# Editing a nanobody against a PD-(D/E)XK endonuclease domain, one trial at a time

The target is a PD-(D/E)XK endonuclease domain-containing protein from Natrialbaceae, a family of salt-loving archaea. The sequence used may be one domain of a longer protein.

Target sequence: MPSHKSNKFGTAVEKRVVDKYRLELSRSPWHDALMQNGKPVEIKSTRLEHADGEAGNFKIYEKYHRKLRRHDGYYVFGVYRPSPFKILKLKRKHSSQLPRLSWHGGGSHRGTQQAKVSIGAIF

The binder is a nanobody, a single antibody domain that usually grips its target with three loops, CDR1, CDR2 and CDR3. Residues in both chains are numbered sequentially from the first one shown, not by an antibody scheme.

Starting nanobody: QVQLVESGGGLVQTGGSLRLSCAASGRTDSIKVMGWFRQAPGKEREFVSSINLVFGVTFYANSVKGRFTISRDNAKNTVYLQMNSLKAEDTAVYYCAASNSVNIGGRRAKYFKYWGQGTQVTVSS

Predicted complex (target, then binder):
């Protein structure tokens, strides 16, 4: 499930991504938007650094990732600084071009496994 | 596989300025963060400043904000620390540090893999 809807920073990143890549919002459990050619897009964001000093990471859910792959979809990854708020960098990647994912239990997503992807693995 | 060499330390009067340089060599294309730490006699090493080379974000310890400026010259793989309005409390050995990880809790020494030998800065009244 996309988690960026749960806070203002994720919403701001989503808006910037939609504008930059000229996407159409089209929400489902496994994607957030469509490209103009109809390809699905999942938008993931994280802060560069949490308040405790630990780095942010992206969470990818296995069942949604597999669906995105089957539909030749893309991710757009965003990194932001919360205070003062600034979107630091965005990167679009085809779903087949992610680094090797290590699947683990889903935490609050009991119906799927998840992978944590470091900022360095994307950027 | 990465070597860091500091320069620019020395003796300076209170209120003066120094510019430290840190030149990186070796596998410099892997460096994502560079920064400065310092250690005064009898004290633990403390964070001074850092720059994330991927995102262009700088960080400063509260004790140096407004007085010190970190900058980079990507063509030379060099990072500078411009130190203005120096105080006796700034006396320390200054170490350049680098990390090949964008995981930038960039203010904690444990995130830095490569370290220089240090350059002495002495601020006298």
């Amino acid at each position: 499930m996309p988690s960026h809807k749960s806070n203002k920073f994720g919403t701001a990143v989503e808006k910037r991504v939609v504008d930059k890549y000229r996407l159409e919002l089209s929400r489902s459990p496994w994607h957030d938007a469509l490209m103009q050619n109809g390809k699905p897009v999942e938008i993931k964001s994280t802060r560069l650094e949490h308040a405790d000093g630990e780095a942010g990471n992206f969470k990818i859910y296995e069942k949604y990732h597999r669906k995105l792959r089957r539909h030749d979809g893309y991710y757009v990854f965003g990194v932001y600084r919360p205070s003062p708020f600034k979107i630091l960098k965005l990167k679009r990647k085809h779903s087949s071009q992610l680094p090797r994912l290590s699947w683990h239990g889903g935490g609050s997503h009991r119906g799927t496994q998840q992978a944590k992807v470091s900022i360095g693995a994307i950027f | 596989q990465v070597q860091l060499v500091e320069s620019g330390g020395g003796l300076v009067q209170t209120g003066g300025s120094l510019r430290l340089s840190c030149a990186a060599s070796g596998r410099t294309d892997s460096i994502k963060v560079m920064g400065w730490f310092r250690q005064a006699p009898g004290k633990e090493r403390e964070f001074v400043s850092s720059i994330n080379l991927v995102f262009g974000v700088t960080f400063y310890a509260n004790s140096v904000k407004g007085r010190f400026t970190i900058s980079r010259d990507n063509a030379k793989n060099t990072v500078y620390l411009q130190m203005n309005s120096l105080k006796a409390e700034d006396t320390a050995v200054y170490y350049c540090a680098a990390s090949n990880s964008v995981n930038i809790g960039g203010r904690r020494a444990k995130y830095f893999k490569y370290w220089g030998q240090g350059t002495q800065v002495t601020v006298s009244s």

Structures and binding outcomes alike were computed here, never measured. The starting design had no dependable modelled position on the target, so its contacts could not be read residue by residue. It was the first incumbent. Each trial made one or more replacements in the incumbent, and the result took its place only if it was predicted to bind better.

## Trial 1: N103K

Asn103 lies in CDR3 of the binder. N103K traded its short, neutral, polar side chain for a long, positively charged one. The change was predicted to weaken binding, and the incumbent stayed. Neither version had a trustworthy pose, so no contact explains the drop. The result says only that a long positive charge was disfavored here, not which target residue objected to it.

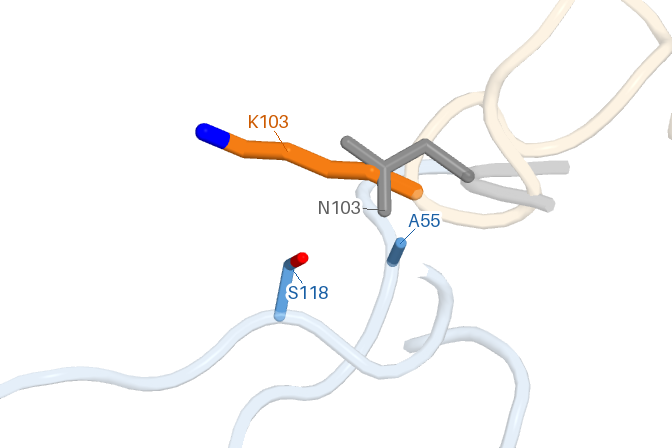
Close-up of N103K, with the old side chain in gray, the new one in orange and the target's Ala55 and Ser118 in blue. Dashes in these pictures mark polar contacts in a single prediction; a bond that most other predictions lack is treated as absent in the text.

## Trial 2: R108H

Further along CDR3, R108H replaced a long, fully charged arginine with a smaller, aromatic histidine that is only partly charged near neutral pH. The variant scored about level with the incumbent in the prediction, so Arg108 was kept. With no reliable pose before or after, its role at the interface could not be seen. A near-tie after so large a chemical change hints that the arginine was not doing essential work.

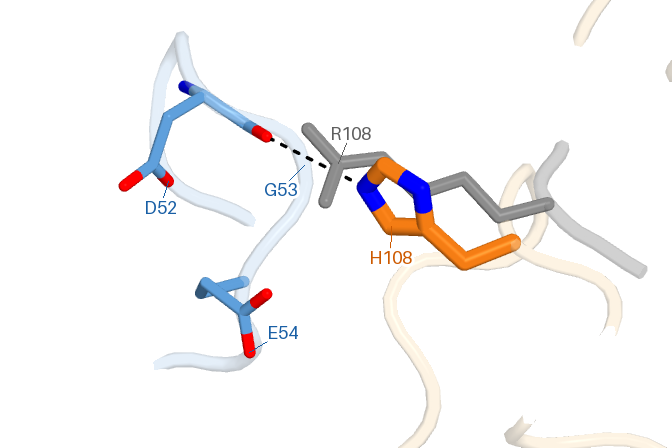
Close-up of R108H, with the target's Asp52, Gly53 and Glu54.

## Trial 3: F55V, V57I, K110L

This trial made three replacements at once. In CDR2, F55V cut an aromatic ring down to a small aliphatic side chain, and V57I lengthened another aliphatic one. In CDR3, K110L exchanged a positive charge for a greasy side chain. Together they came out behind the incumbent in the prediction and were dropped. The modelled contacts were too uncertain to help, and a bundled result cannot say which of the three did the harm.

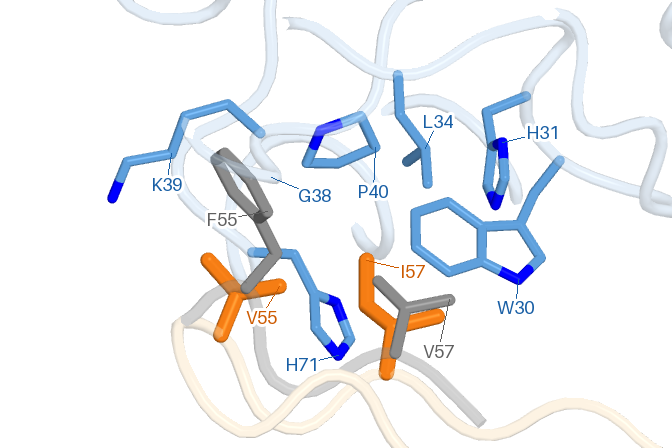
Close-up of F55V and V57I, with the old binder laid onto the new pose and the target's Trp30, His31, Leu34, Gly38, Lys39, Pro40 and His71.

## Trial 4: F55Y

F55Y tested position 55 of CDR2 alone, keeping the aromatic ring and adding a polar hydroxyl group. The variant scored below the incumbent, so Phe55 remained. There was still no firm pose to show what the ring touched. Since size and aromaticity barely changed, the likeliest reason is that the added polar group was unwelcome, as it would be in a greasy setting.

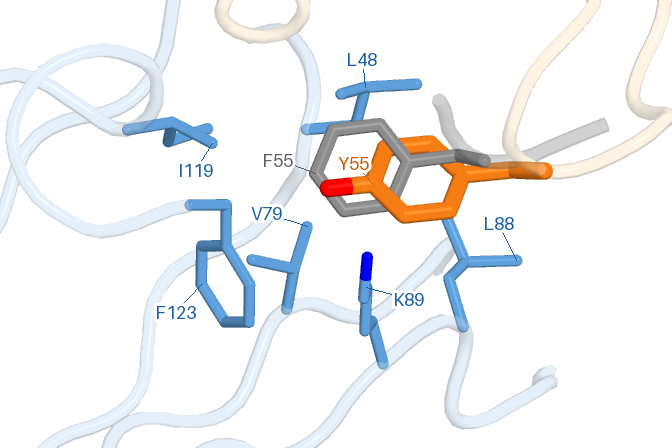
Close-up of F55Y, with the target's Leu48, Val79, Leu88, Lys89, Ile119 and Phe123.

## Trial 5: R108Y

R108Y returned to position 108 in CDR3, this time removing the charge entirely and installing a large aromatic ring. Predicted binding was again about the same, and the incumbent was retained. No settled contact was visible for either residue. Arginine, histidine and tyrosine differ greatly, yet all three scored alike, which suggests a tolerant position, at least in this early background.

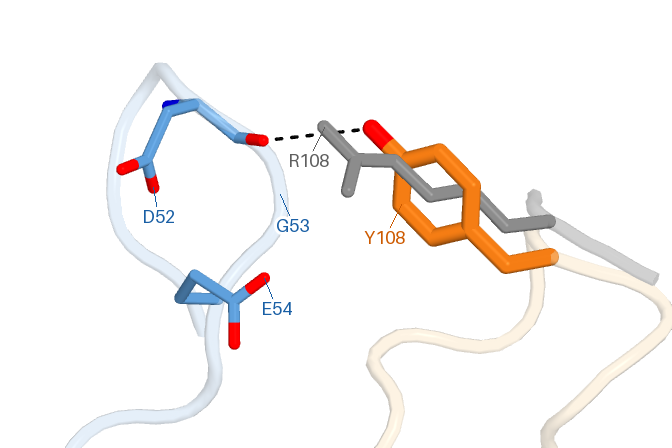
Close-up of R108Y, with the target's Asp52, Gly53 and Glu54.

## Trial 6: V57L

In CDR2, V57L swapped one aliphatic side chain for a slightly larger one. The prediction put the two designs about level, and Val57 stayed. Neither had a pose firm enough to yield contacts. The chemistry hardly changed, so a near-tie is unsurprising, and it leaves open how much room surrounds this residue.

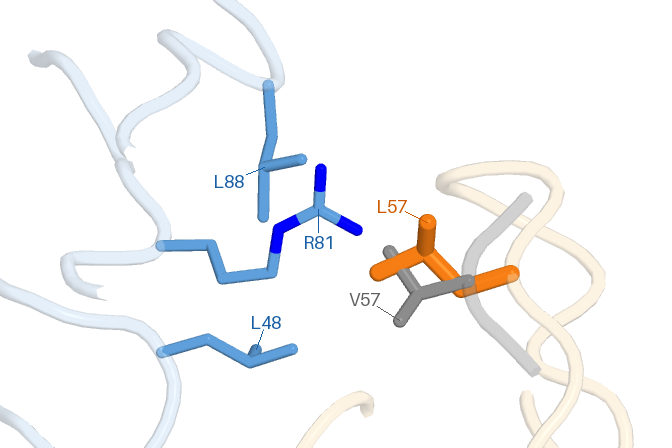
Close-up of V57L, with the target's Leu48, Arg81 and Leu88.

## Trial 7: N103Y

N103Y put a bulky aromatic ring where CDR3 had a compact polar side chain. It was predicted to weaken binding and was not carried forward. The contacts remained unresolved on both sides of the change. Lysine and tyrosine have little in common except being much larger than asparagine, so size is one plausible reason that both fell short.

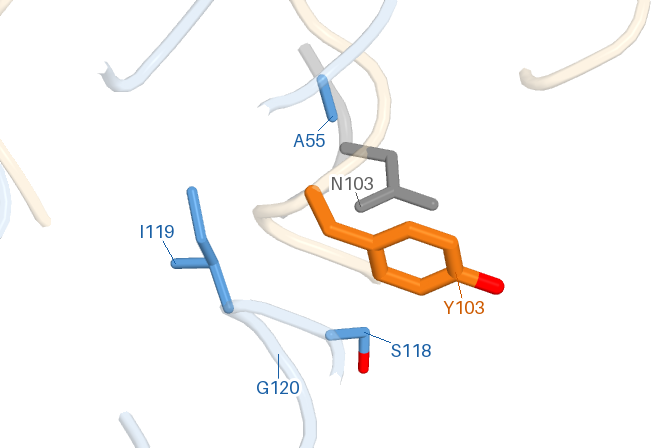
Close-up of N103Y, with the target's Ala55, Ser118, Ile119 and Gly120.

## Trial 8: F55Y, G105D

Here F55Y reappeared in CDR2, joined by G105D in CDR3, which gave a bare glycine a negatively charged side chain. The pair came out behind the incumbent, which was left unchanged. F55Y had already scored lower by itself, so this trial cannot show whether Asp105 helped, hurt or did nothing; it shows only that any help was not enough. Again, no pose was firm enough to add detail.

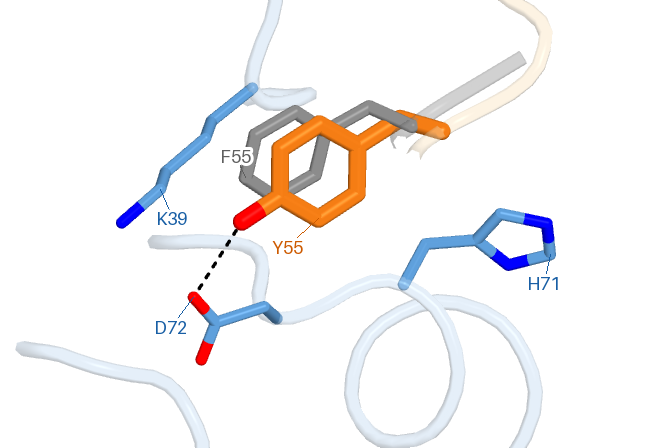
Close-up of F55Y, with the old binder laid onto the new pose and the target's Lys39, His71 and Asp72.

## Trial 9: F55R

F55R replaced the CDR2 phenylalanine with a long, flexible, positively charged side chain. Binding was predicted to be weaker, and Phe55 held its place. The models offered no reliable contact to account for this. Tyrosine and arginine are both more polar than phenylalanine and both scored lower, which fits a position that prefers a purely greasy ring.

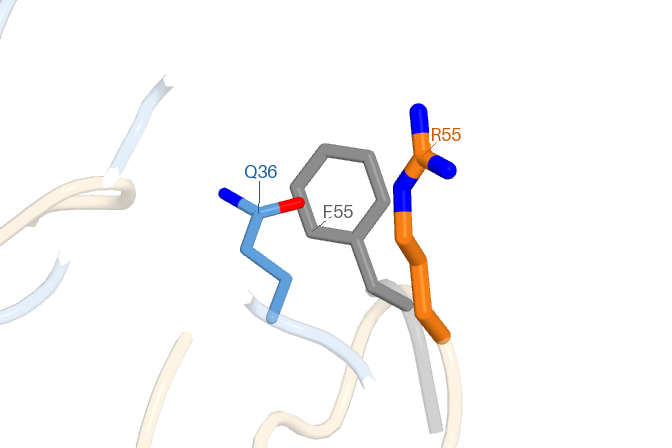
Close-up of F55R, with the old binder laid onto the new pose and the target's Gln36.

## Trial 10: N103D

N103D kept the size of the CDR3 asparagine almost unchanged but gave it a negative charge. It was predicted to strengthen binding and became the new incumbent. For the first time there was a confident pose. In it, the side chain of Asp103 hydrogen-bonds to the target's Ser118 and to the backbone of Ile119 and Gly120. A short, charged side chain probably suits this small polar patch better than the longer lysine or the bulky tyrosine.

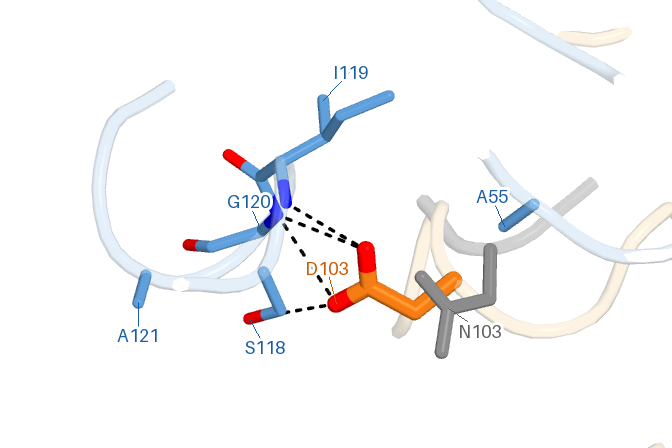
Close-up of N103D, with the target's Ala55, Ser118, Ile119, Gly120 and Ala121.

## Trial 11: D103A

D103A cut the new aspartate back to a methyl group, removing both its charge and its polar atoms. The variant scored far below the incumbent, and Asp103 was kept. The modelled hydrogen bonds to Ser118 and to the backbone of Ile119 and Gly120 disappeared, along with any confident pose. Alanine cannot make side-chain hydrogen bonds, so their loss is the likely cause.

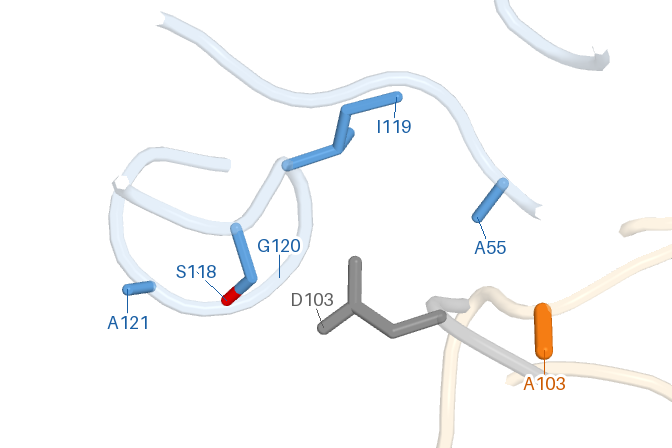
Close-up of D103A, with the target's Ala55, Ser118, Ile119, Gly120 and Ala121.

## Trial 12: G105N, G106T

Two neighboring CDR3 glycines gained polar side chains: G105N and G106T. The pair came out ahead in the prediction and was carried forward. Gly105 had only grazed the target's Glu49 and Gly53, and Gly106 had no lasting contact. Asn105 now hydrogen-bonds to Glu54 and to the backbone of Asp52, and rests against Gly53 and Glu54. Thr106 makes light contact with Glu49 and Gly53, while the binder's Arg107 settles against Gly53. Asn105 gained the most visible contacts, but the two were never separated here, so the credit is shared.

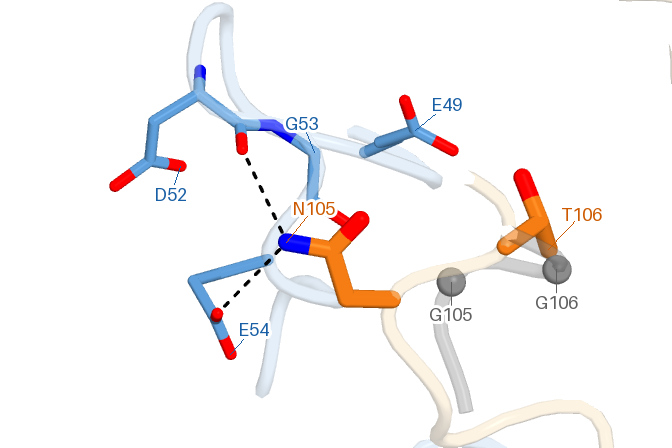
Close-up of G105N and G106T, with the target's Glu49, Asp52, Gly53 and Glu54.

## Trial 13: M34V, V57A, N100L

Three loops changed together: M34V in CDR1, V57A in CDR2 and N100L in CDR3. The combination was predicted to strengthen binding and became the incumbent. Residues 34 and 100 had no steady target contact before or after. At 57, the smaller alanine gave up valine's packing against the target's Leu48 and Leu88, keeping only a light touch. Elsewhere, Asn52 came to pack on Leu48, and Thr106 gained a hydrogen bond to Glu49 and a backbone pairing with Gly53. Those gains may explain the improvement, but which replacement brought them about is unknown.

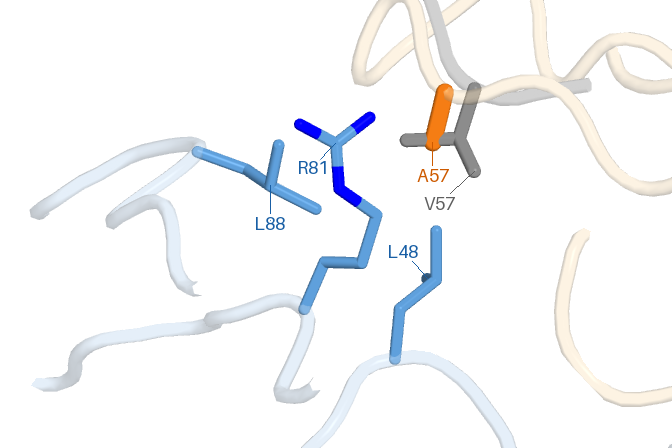
Close-up of V57A, with the target's Leu48, Arg81 and Leu88.

## Trial 14: G56D

G56D added a negatively charged side chain to CDR2. The variant scored above the incumbent and replaced it. The contacts do not explain why: residue 56 had no steady contact with the target in either form, and the one listed change was a loss, the salt bridge between the binder's Arg107 and the target's Glu49. The benefit, if real, must be indirect or lie outside what a contact list captures.

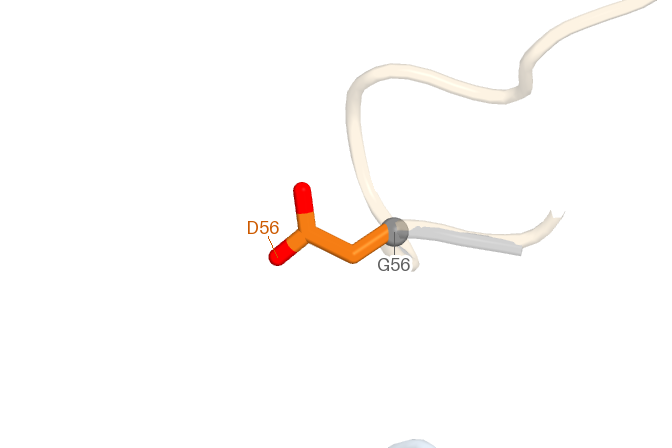
Close-up of G56D, with no target residue close enough to be drawn.

## Trial 15: A57L

A57L put a large aliphatic side chain where the incumbent had a small one. Predicted binding fell far below the incumbent's, so Ala57 stayed. Leu57 did pack more fully on the target's Leu48 and Arg81, and the salt bridge from Arg107 to Glu49 returned. But Asn52 and Phe59 lost their packing on Leu48, and Ile104 lost its backbone pairing with Ala55. The bulkier side chain probably crowded its neighbors, costing more than it gained.

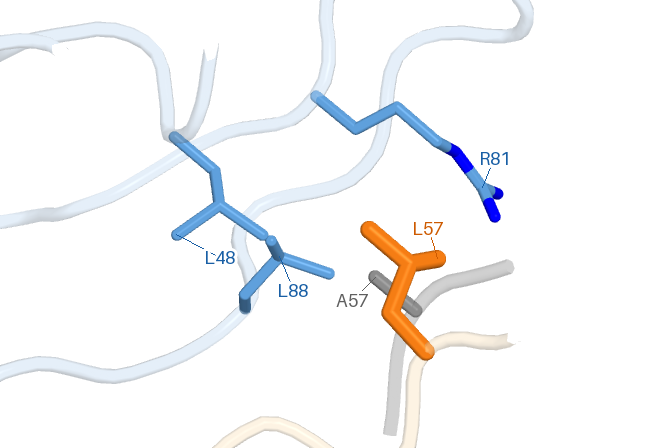
Close-up of A57L, with the target's Leu48, Arg81 and Leu88.

## Trial 16: N52I, V102N

This trial crossed two chemistries: N52I made a polar CDR2 residue greasy, and V102N made a greasy CDR3 residue polar. Together they scored far below the incumbent and were rejected. Ile52 still packed on the target's Leu48, as Asn52 had. Asn102, however, only brushed Ile119 and Gly120, where Val102 had packed on Ile119. Val54 exchanged its backbone hydrogen bond to Lys89 for packing, Asp103 no longer packed on Ser118, and the pairing of Ile104 with Ala55 was lost. A polar side chain beside Ile119 is a reasonable suspect, though the pair was not tested apart.

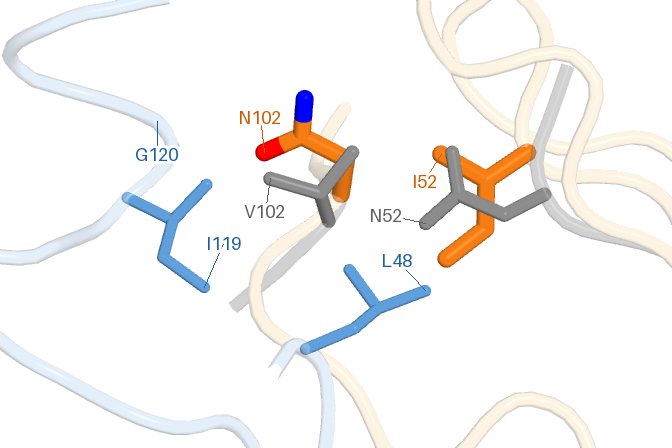
Close-up of V102N and N52I, with the target's Leu48, Ile119 and Gly120.

## Trial 17: F59L

F59L replaced a CDR2 aromatic ring with a smaller aliphatic side chain. It was predicted to weaken binding, and Phe59 was retained. The phenylalanine had packed on the target's Leu48 and Glu49; the leucine kept only a slight contact with Glu49. Three CDR3 contacts also went: the pairing of Ile104 with Ala55, Asn105's packing on Glu54 and Thr106's hydrogen bond to Glu49. Leucine is greasy too, so the loss probably reflects the ring's size and shape.

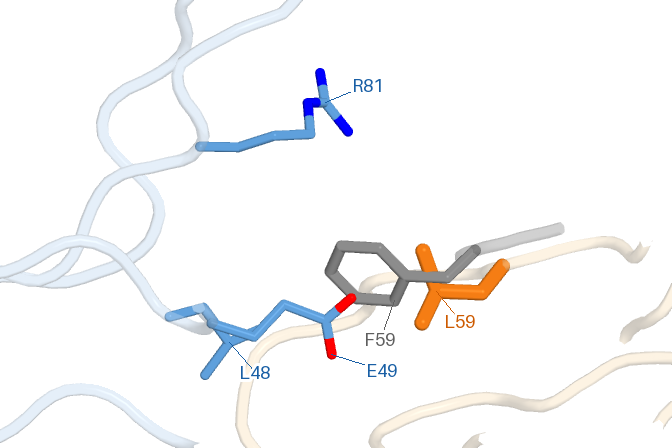
Close-up of F59L, with the target's Leu48, Glu49 and Arg81.

## Trial 18: T106G

T106G stripped the side chain from the CDR3 threonine, restoring the original glycine in the improved background. The variant came out far behind in the prediction, and Thr106 stayed. Threonine had hydrogen-bonded to and packed on the target's Glu49 and paired through its backbone with Gly53; glycine merely grazed Gly53. The pairing of Ile104 with Ala55 vanished as well, although Arg107 regained its salt bridge to Glu49. With no side chain, glycine could not replace the lost contacts to Glu49, which probably accounts for much of the fall.

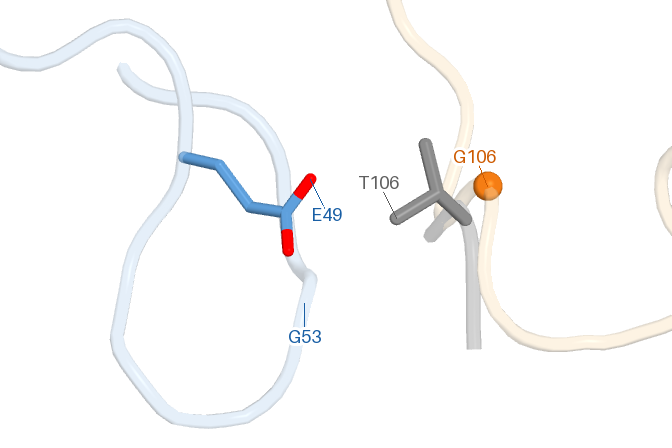
Close-up of T106G, with the target's Glu49 and Gly53.

## The final design

The best design overall was the one from Trial 14, carrying M34V, G56D, V57A, N100L, N103D, G105N and G106T. It is predicted to bind far better than the starting nanobody, with a confident modelled interface.

Final nanobody: QVQLVESGGGLVQTGGSLRLSCAASGRTDSIKVVGWFRQAPGKEREFVSSINLVFDATFYANSVKGRFTISRDNAKNTVYLQMNSLKAEDTAVYYCAASLSVDINTRRAKYFKYWGQGTQVTVSS

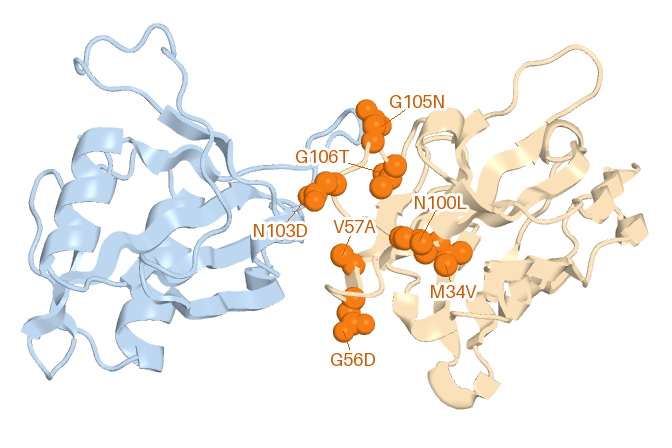
The whole final complex, with the target in pale blue, the binder in pale orange and the side chains that differ from the start as orange spheres.

## What this target wants from a binder

The modelled site joins the target's loop from Leu48 to Ala55, strand residues including Val79, Arg81, Leu88 and Lys89, and the stretch near the end of the chain from Ser118 to Phe123. The predictions favor a greasy CDR2 set against a polar CDR3.

In CDR2, position 55 favors phenylalanine, which in the final model packs on Leu48, Val79, Leu88, Lys89, Ile119 and Phe123; tyrosine and arginine each scored lower. Position 59 also favors phenylalanine over leucine. Position 57 is best kept small in the final background, where leucine was costly, though it had been neutral at the start.

In CDR3, position 103 gives the clearest lesson. It favors a short, negatively charged side chain that can hydrogen-bond around Ser118, and disfavors lysine, tyrosine and alanine. Position 106 favors threonine, which reaches Glu49. Asparagine at 105 looks useful beside Asp52 and Glu54, but was tested only together with threonine at 106. Valine at 102 probably suits Ile119, with similar doubt, because its replacement was paired with another.

The predictions advise against polar additions at 55, extra bulk at 57 and bare glycine at 106. They also caution against chasing a single contact: the salt bridge from Arg107 to Glu49 was absent from the best design and present in several much weaker ones. Aspartate at 56 is worth keeping, but as a prediction the contacts leave unexplained.